A binder for this site on a flavin reductase family protein from the Terrabacteria group faces a mixed chemical problem. The surface combines alanines, a valine and aromatic rings with basic side chains and an acidic loop. Covering the nonpolar parts releases water, but any charge covered along the way needs a partner to replace the water it loses.

Target sequence: MALREISTKELTLNPFEKIGEGWMLITAGDESRFNTMTASWGALGVIWGAPTATCYIRKSRFTKEFVDASERFTLSFYDDSRHRTLAYLGAVSGRDEDKVAKAGLTPHFVDGTTTFEEAALTLVCRKVGATLLSPETFVDPTIDEKCYGDQDYHDYHTMYLGAIERVLVRA

Starting minibinder, 77 residues: VSEDDFIKGFSDEDLRRIARRNTTRELMELVKYALVGDLSEEGREAAAEFGRRVARYSRNREAIVEVLEEVLAALEN

Predicted structure:
């Protein structure tokens, strides 16, 4: 399958459906070593005058190590036929198994980062910001218990801000 | 390998790991997500069975079963 580049101005999507219902993969690392995880949180917008995406990674997730160590990451989106594939990738850790091979995804390396040939849409992002979401962040005090109180420790997310440098679609 | 075969292939060890790694809310979202999308009838049955197996190993079986039943009821409408 061939991937082709379009501009952000050509995107026609509803991010509430695309991210919240369709989900996505967050991927970081290069040809030597990469990892991915499934995510249902995100935003698309304009920050500092540039097209920007956000993604959110819990402290405990293996992919956080890759995003923290990398200049770039990708956000990739798949057809609805891939729901069980994405469910699997969100449920297991790359620490424990070679989940990309088990999921049958084909790595595609671009700009020193990684996406997959099976993606219908890929956003290639340069990491431009990161901030921990913690009790100091939560103006609504119920968030901590509702979203983080189910476990013995609070596994907070870091919010990553990515400047969108390329948009790749399946030809 | 079809996604139906993939879901059916989880071992009990896989399911225990999934239940341990994720919060109840995340498991509810996972089970719901696996049931929606472009599925055959056989695929939907496999995803529902996956959801019941996840619930068996979860901290809050009742919450997982409740969301599973809610989604299945919504799909009938």
């Amino acid at each position: 399958m061939a991937l082709r580049e379009i501009s952000t101005k050509e995107l026609t999507l509803n991010p509430f459906e695309k991210i919240g219902e369709g989900w996505m993969l967050i991927t970081a690392g290069d040809e030597s070593r990469f990892n991915t995880m499934t995510a249902s949180w995100g935003a698309l917008g304009v920050i500092w005058g540039a097209p920007t995406a956000t993604c959110y990674i819990r402290k405990s997730r293996f992919t956080k190590e890759f995003v923290d160590a990398s200049e770039r990451f990708t956000l990739s989106f798949y057809d609805d036929s891939r729901h069980r594939t994405l469910a699997y990738l969100g449920a297991v850790s790359g620490r424990d198994e070679d989940k990309v091979a088990k999921a049958g995804l084909t790595p595609h390396f671009v700009d020193g980062t990684t996406t997959f040939e099976e993606a219908a849409l890929t956003l290639v992002c340069r990491k431009v910001g990161a901030t921990l979401l913690s009790p100091e962040t939560f103006v609504d005090p119920t968030i901590d218990e509702k979203c983080y109180g189910d476990q013995d420790y609070h596994d907070y997310h870091t919010m990553y801000l990515g400047a969108i440098e390329r948009v790749l679609v399946r030809a | 390998v079809s996604e139906d075969d993939f879901i059916k292939g989880f071992s009990d060890e896989d399911l225990r790991r999934i239940a341990r790694r994720n919060t109840t809310r995340e498991l509810m979202e996972l089970v719901k997500y696996a049931l929606v999308g472009d599925l055959s009838e056989e695929g939907r049955e496999a995803a529902a069975e996956f959801g019941r197996r996840v619930a068996r190993y979860s901290r809050n079986r009742e919450a997982i079963v409740e969301v599973l039943e809610e989604v299945l009821a919504a799909l009938e409408n």

None of these binders has been made or assayed; all structures and outcomes are computed. Each variant applies a swap in the binder to the template, the best design so far, which is initially the starting sequence.

## Variant 1: L30I

Problem: Is predicted binding tighter, looser or the same with L30I?

Solution: About the same, so the template stays. In the binder's second helix, L30 rests against target A87, whereas isoleucine meets target A91. Binder I18 gains contact with target V92, and binder N22 hydrogen-bonds to the backbone of target A91. Binder T24 loses a hydrogen bond to target D150, and the backbone bond to target H83 passes from binder V36 to G37. The gains and losses plausibly cancel.

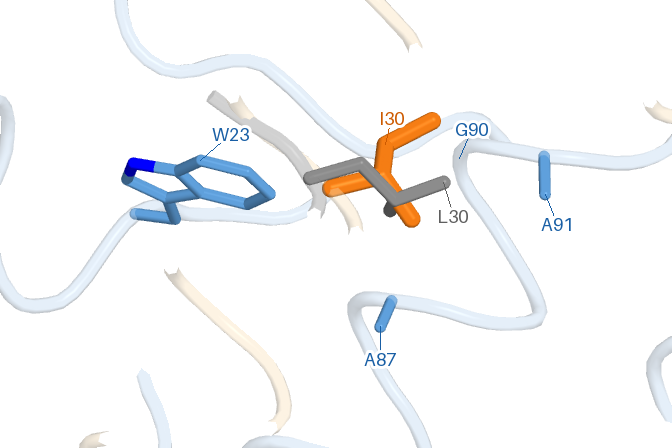
L30I with the old side chain in gray, the new one in orange, and target W23, A87, G90 and A91 in blue. In every panel, a dashed line is a polar contact in that particular model; a bond that most other predictions lack is treated as absent in the text.

## Variant 2: I7D

Problem: How does I7D affect the computed favourability of binding?

Solution: It goes down. I7, in a binder loop, lies against target R84, and the aspartate variant cannot be placed reliably. An acid might seem a natural partner for arginine, but arginine also has a hydrocarbon stem, and this position probably needs nonpolar contact more than charge.

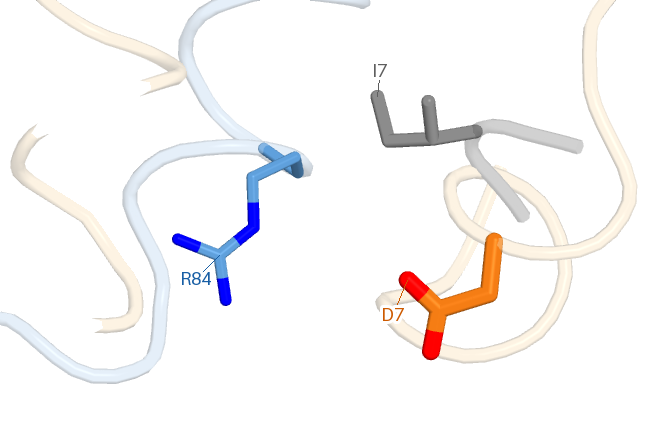
I7D laid onto the template's pose, with target R84.

## Variant 3: I7F

Problem: What would you expect if the binder carried I7F?

Solution: Expect stronger binding; this variant becomes the template. Where isoleucine reaches only target R84, phenylalanine also reaches A87 and Y88, so its broad ring probably covers the target helix better. Binder V1, F6 and F10 gain contacts with target K102, R84 and V92, respectively. Hydrogen bonds to the backbones of target T85 and K146 are lost, as is binder R21's contact with target S93.

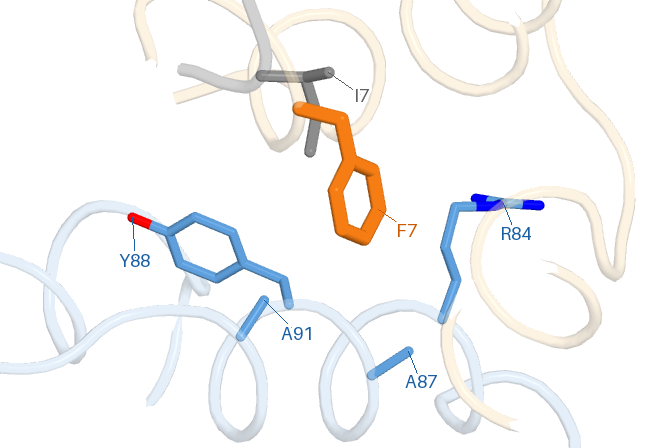
I7F with the old binder laid onto the new pose, beside target R84, A87, Y88 and A91.

## Variant 4: R21M

Problem: Only swaps that improve predicted binding are kept. Does R21M qualify?

Solution: It doesn't; predicted binding falls sharply, and no dependable complex emerges. In the template, R21 of the binder's first helix hydrogen-bonds through its backbone to target Q151. Methionine could make that bond too, so this contact does not explain the loss. Arginine's charged tip may contribute in some other way.

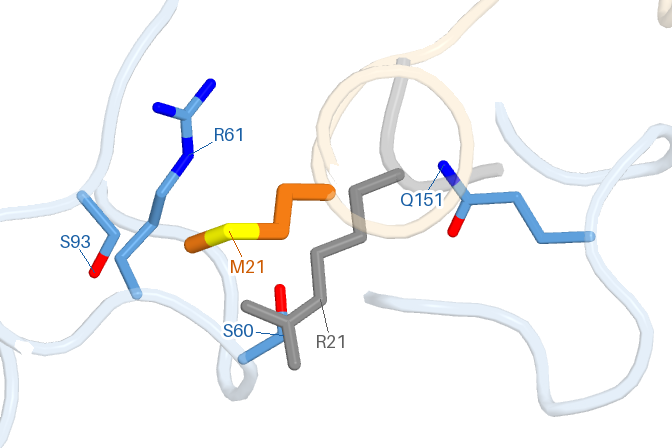
R21M near target S60, R61, S93 and Q151.

## Variant 5: R59G

Problem: True or false: R59G costs the binder some predicted affinity.

Solution: True, and a great deal. Binder loop residue R59 lies against target D150 and Q151, hydrogen-bonds to the D150 backbone and forms a salt bridge with target D152. Glycine has no side chain to do this work, and the variant's placement is uncertain. An anchor on the acidic loop has probably been lost.

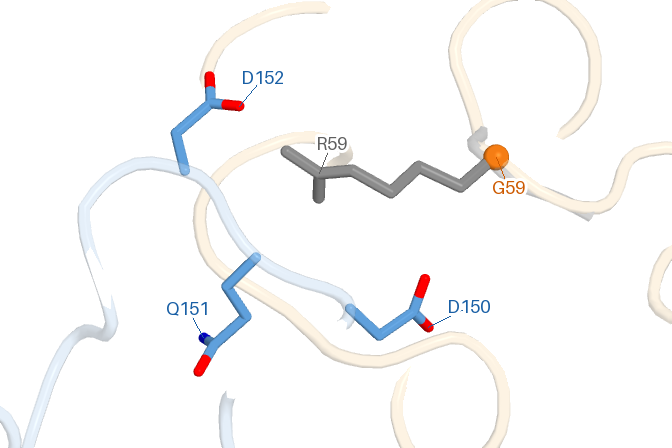
R59G laid onto the template's pose, with target D150, Q151 and D152.

## Variant 6: R21H

Problem: Give a verdict on R21H: tighter, looser or the same?

Solution: Much looser, by prediction. Binder R21's backbone bond to target Q151 again offers no explanation, and the histidine variant has no trustworthy geometry to inspect. Both histidine and methionine are shorter than arginine and largely or wholly uncharged, which suggests that reach, charge or both matter here.

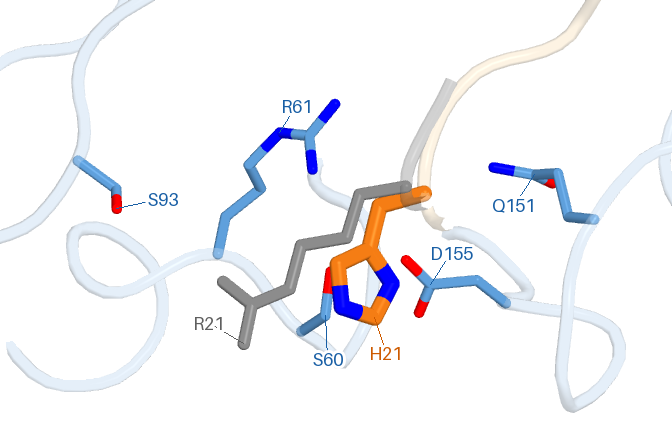
R21H laid onto the template's pose, with target S60, R61, S93, Q151 and D155.

## Variant 7: R59N

Problem: What does R59N do to the modelled favourability of binding?

Solution: It drops steeply, leaving the binder's position unresolved. Asparagine can donate hydrogen bonds, but it is short and neutral and cannot replace the salt bridge to target D152. Since it suffers as glycine does, added backbone flexibility is unlikely to be the whole reason for glycine's result.

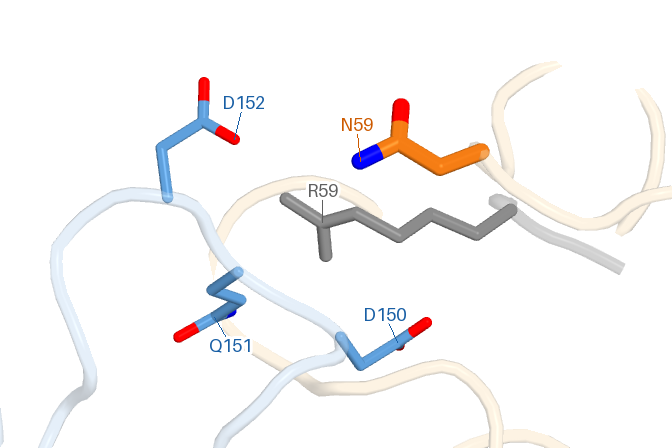
R59N beside target D150, Q151 and D152.

## Variant 8: A34D

Problem: What should be expected of A34D against this target?

Solution: Expect far weaker binding. A34, in the binder's second helix, only grazes target R84 and A87, and the aspartate variant finds no convincing fit. Light contact need not mean spare room: a carboxylate may crowd this spot or shed water without pairing well with the arginine.

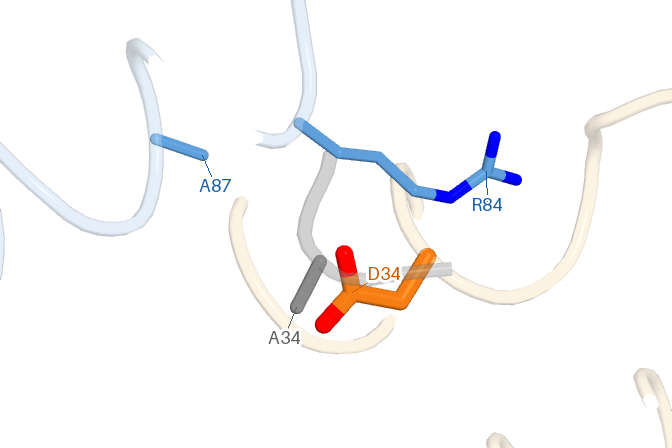
A34D beside target R84 and A87.

## Variant 9: D38W

Problem: Does D38W qualify as an improvement in predicted binding?

Solution: It doesn't; predicted binding is much poorer. Binder loop residue D38 just brushes target R84, and with tryptophan the arrangement of the complex is unclear. So slight a contact hardly explains the loss, though removing an acid near arginine or adding a bulky ring could each contribute.

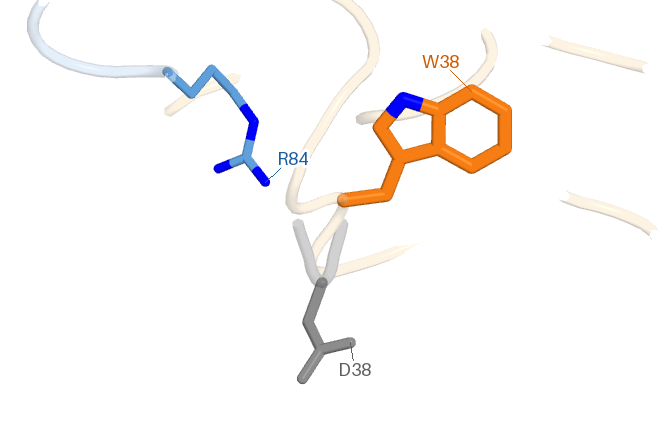
D38W laid onto the template's pose, with target R84.

## Variant 10: E26D

Problem: True or false: E26D gives up some computed binding.

Solution: True. E26, in the binder's second helix, forms a salt bridge with target R58, while the aspartate variant cannot be positioned with any assurance. The charge is unchanged, but the side chain is one methylene shorter and may fall short of the arginine. Aspartate is also generally less suited to helices.

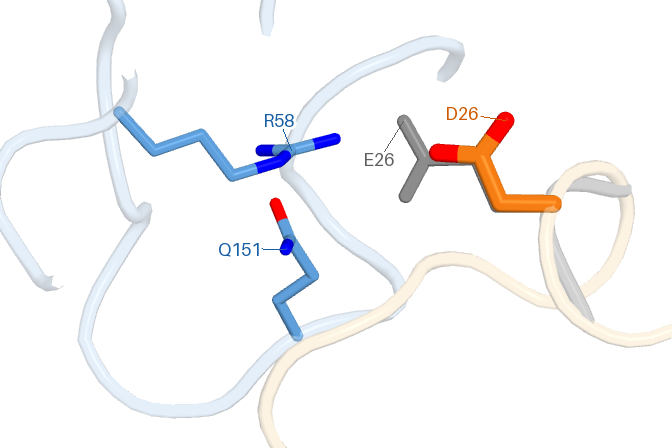
E26D laid onto the template's pose, with target R58 and Q151.

## Variant 11: F7V

Problem: With F7V, is modelled binding tighter, looser or the same?

Solution: Far looser. Binder F7 spans target R84, A87 and Y88, whereas valine yields no reliable bound structure. Together with isoleucine and aspartate at this position, the result suggests that the side chain must be large as well as nonpolar.

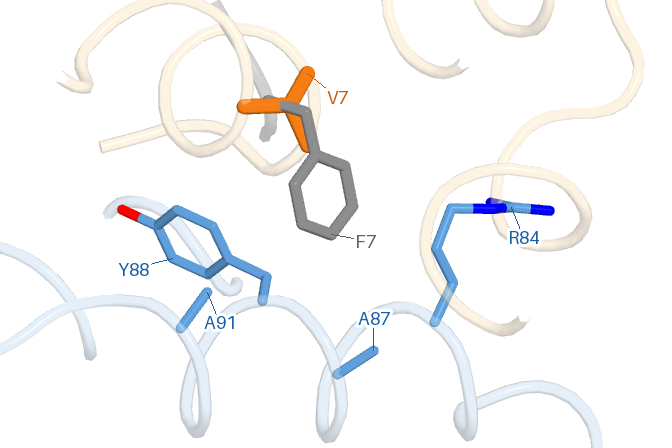
F7V laid onto the template's pose, with target R84, A87, Y88 and A91.

## Variant 12: L30I

Problem: How does L30I affect the computed favourability of binding in the present template?

Solution: It rises greatly, and this variant becomes the template. Binder L30 touches target A87 and A91, while isoleucine keeps only A91. Elsewhere, the backbone of binder F6 hydrogen-bonds to target K102, binder I18 meets target V92, and binder R21 bonds to the backbone of target G90. Binder N22 loses its hydrogen bond to target R61.

Isoleucine branches closer to the backbone, which may let its neighbours settle differently. The same swap is neutral when the binder has I7, so its benefit appears to depend on F7.

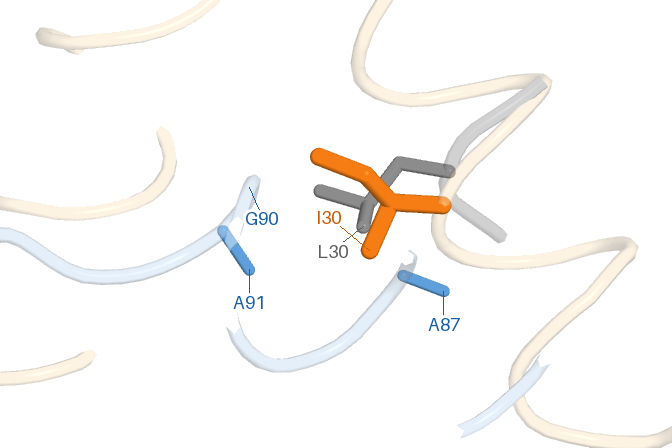
L30I beside target A87, G90 and A91.

## Variant 13: E3K

Problem: What would you expect from applying E3K?

Solution: Expect much weaker binding. E3, in the binder's opening loop, holds target R84 through a salt bridge and a backbone hydrogen bond. With lysine, no well-defined complex is found. The reversal probably turns attraction into repulsion at an arginine that binder F6 and F7 also lean on.

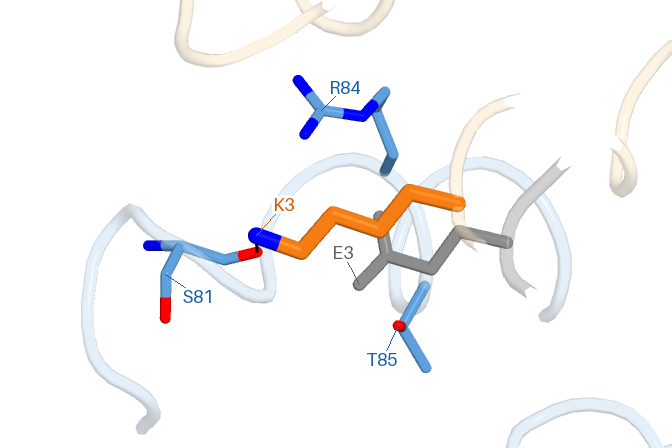
E3K near target S81, R84 and T85.

## Variant 14: N22H

Problem: If only gains in predicted binding count, does N22H qualify?

Solution: It doesn't; predicted binding is roughly flat, and the template keeps N22. This binder loop residue hydrogen-bonds to the backbone of target A91. Histidine retains that bond, rests against A91 and adds a bond to the backbone of target G90. However, binder R21 loses its own bond to G90 and its contact with target V92, so the neighbours seem merely to trade interactions.

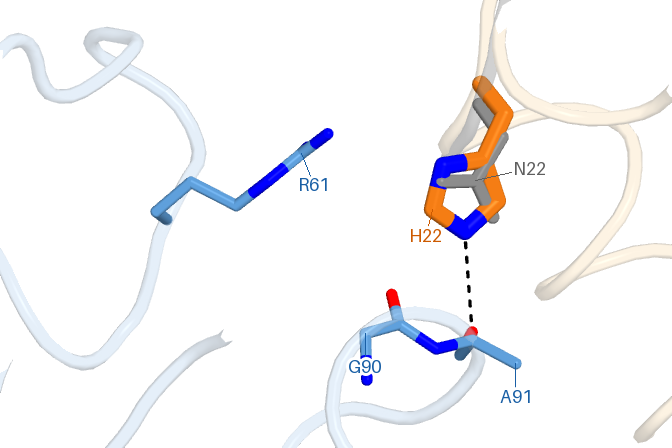
N22H near target R61, G90 and A91.

## Variant 15: R59E

Problem: True or false: R59E lowers predicted affinity.

Solution: True. Arginine's hold on target D150, Q151 and D152 gives way to a negative charge close to both aspartates, and binder R20 loses its salt bridge to target D152. All three replacements at position 59 point to a need for arginine's positive charge and reach. The contacts don't explain why glutamate's penalty is smaller than glycine's or asparagine's, though the templates differ.

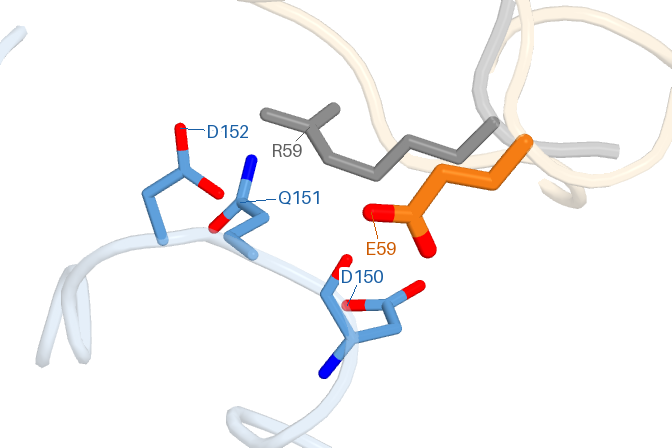
R59E beside target D150, Q151 and D152.

## Variant 16: T23I

Problem: What is the verdict on T23I: tighter, looser or the same?

Solution: Much looser, as modelled. T23, in the loop before the binder's second helix, sits against target Q151, and the isoleucine variant has no credible placement. Exchanging a hydroxyl for a larger hydrocarbon group may suit this polar patch poorly or disturb the start of the helix.

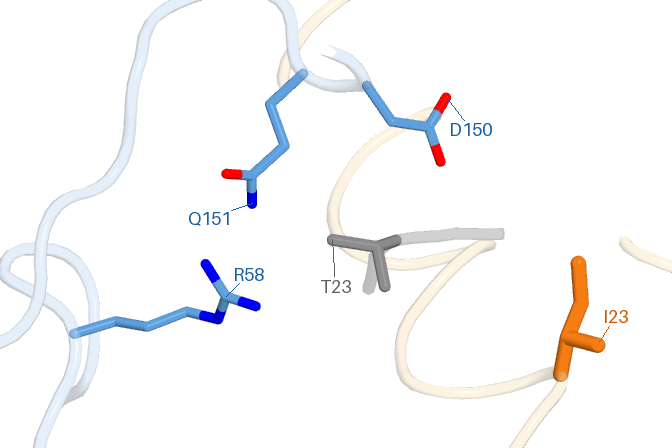
T23I laid onto the template's pose, with target R58, D150 and Q151.

## What this target wants

The best design overall is variant 12, carrying I7F+L30I, and it is predicted to bind far better than the start.

Final sequence: VSEDDFFKGFSDEDLRRIARRNTTRELMEIVKYALVGDLSEEGREAAAEFGRRVARYSRNREAIVEVLEEVLAALEN

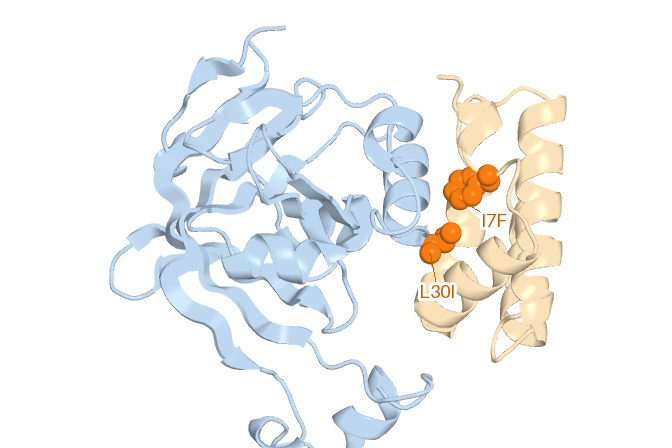
The final complex, with the target in pale blue, the binder in pale orange and the side chains changed by I7F+L30I as orange spheres.

In this confidently modelled interface, the predictions favour a large aromatic side chain at binder position 7, covering target R84, A87 and Y88. With that ring present, they favour isoleucine at position 30 against target A91. Binder F6, F10, I18 and Y33 extend the nonpolar contact, though no swap tests them.

Around this patch, the predictions favour matched charges with enough reach: binder E3 for target R84, binder E26 for target R58 and R61, and binder R59 for the acidic loop. They also favour keeping binder R21, which in the final design bonds to the target backbone from G90 to V92, and a small polar threonine at position 23. Position 22 accepts asparagine or histidine.

The changes to avoid in the binder are shrinking position 7, shortening E26, reversing the charge of E3, replacing R21 or R59, placing aspartate at 7 or 34, and adding nonpolar bulk at 23 or 38.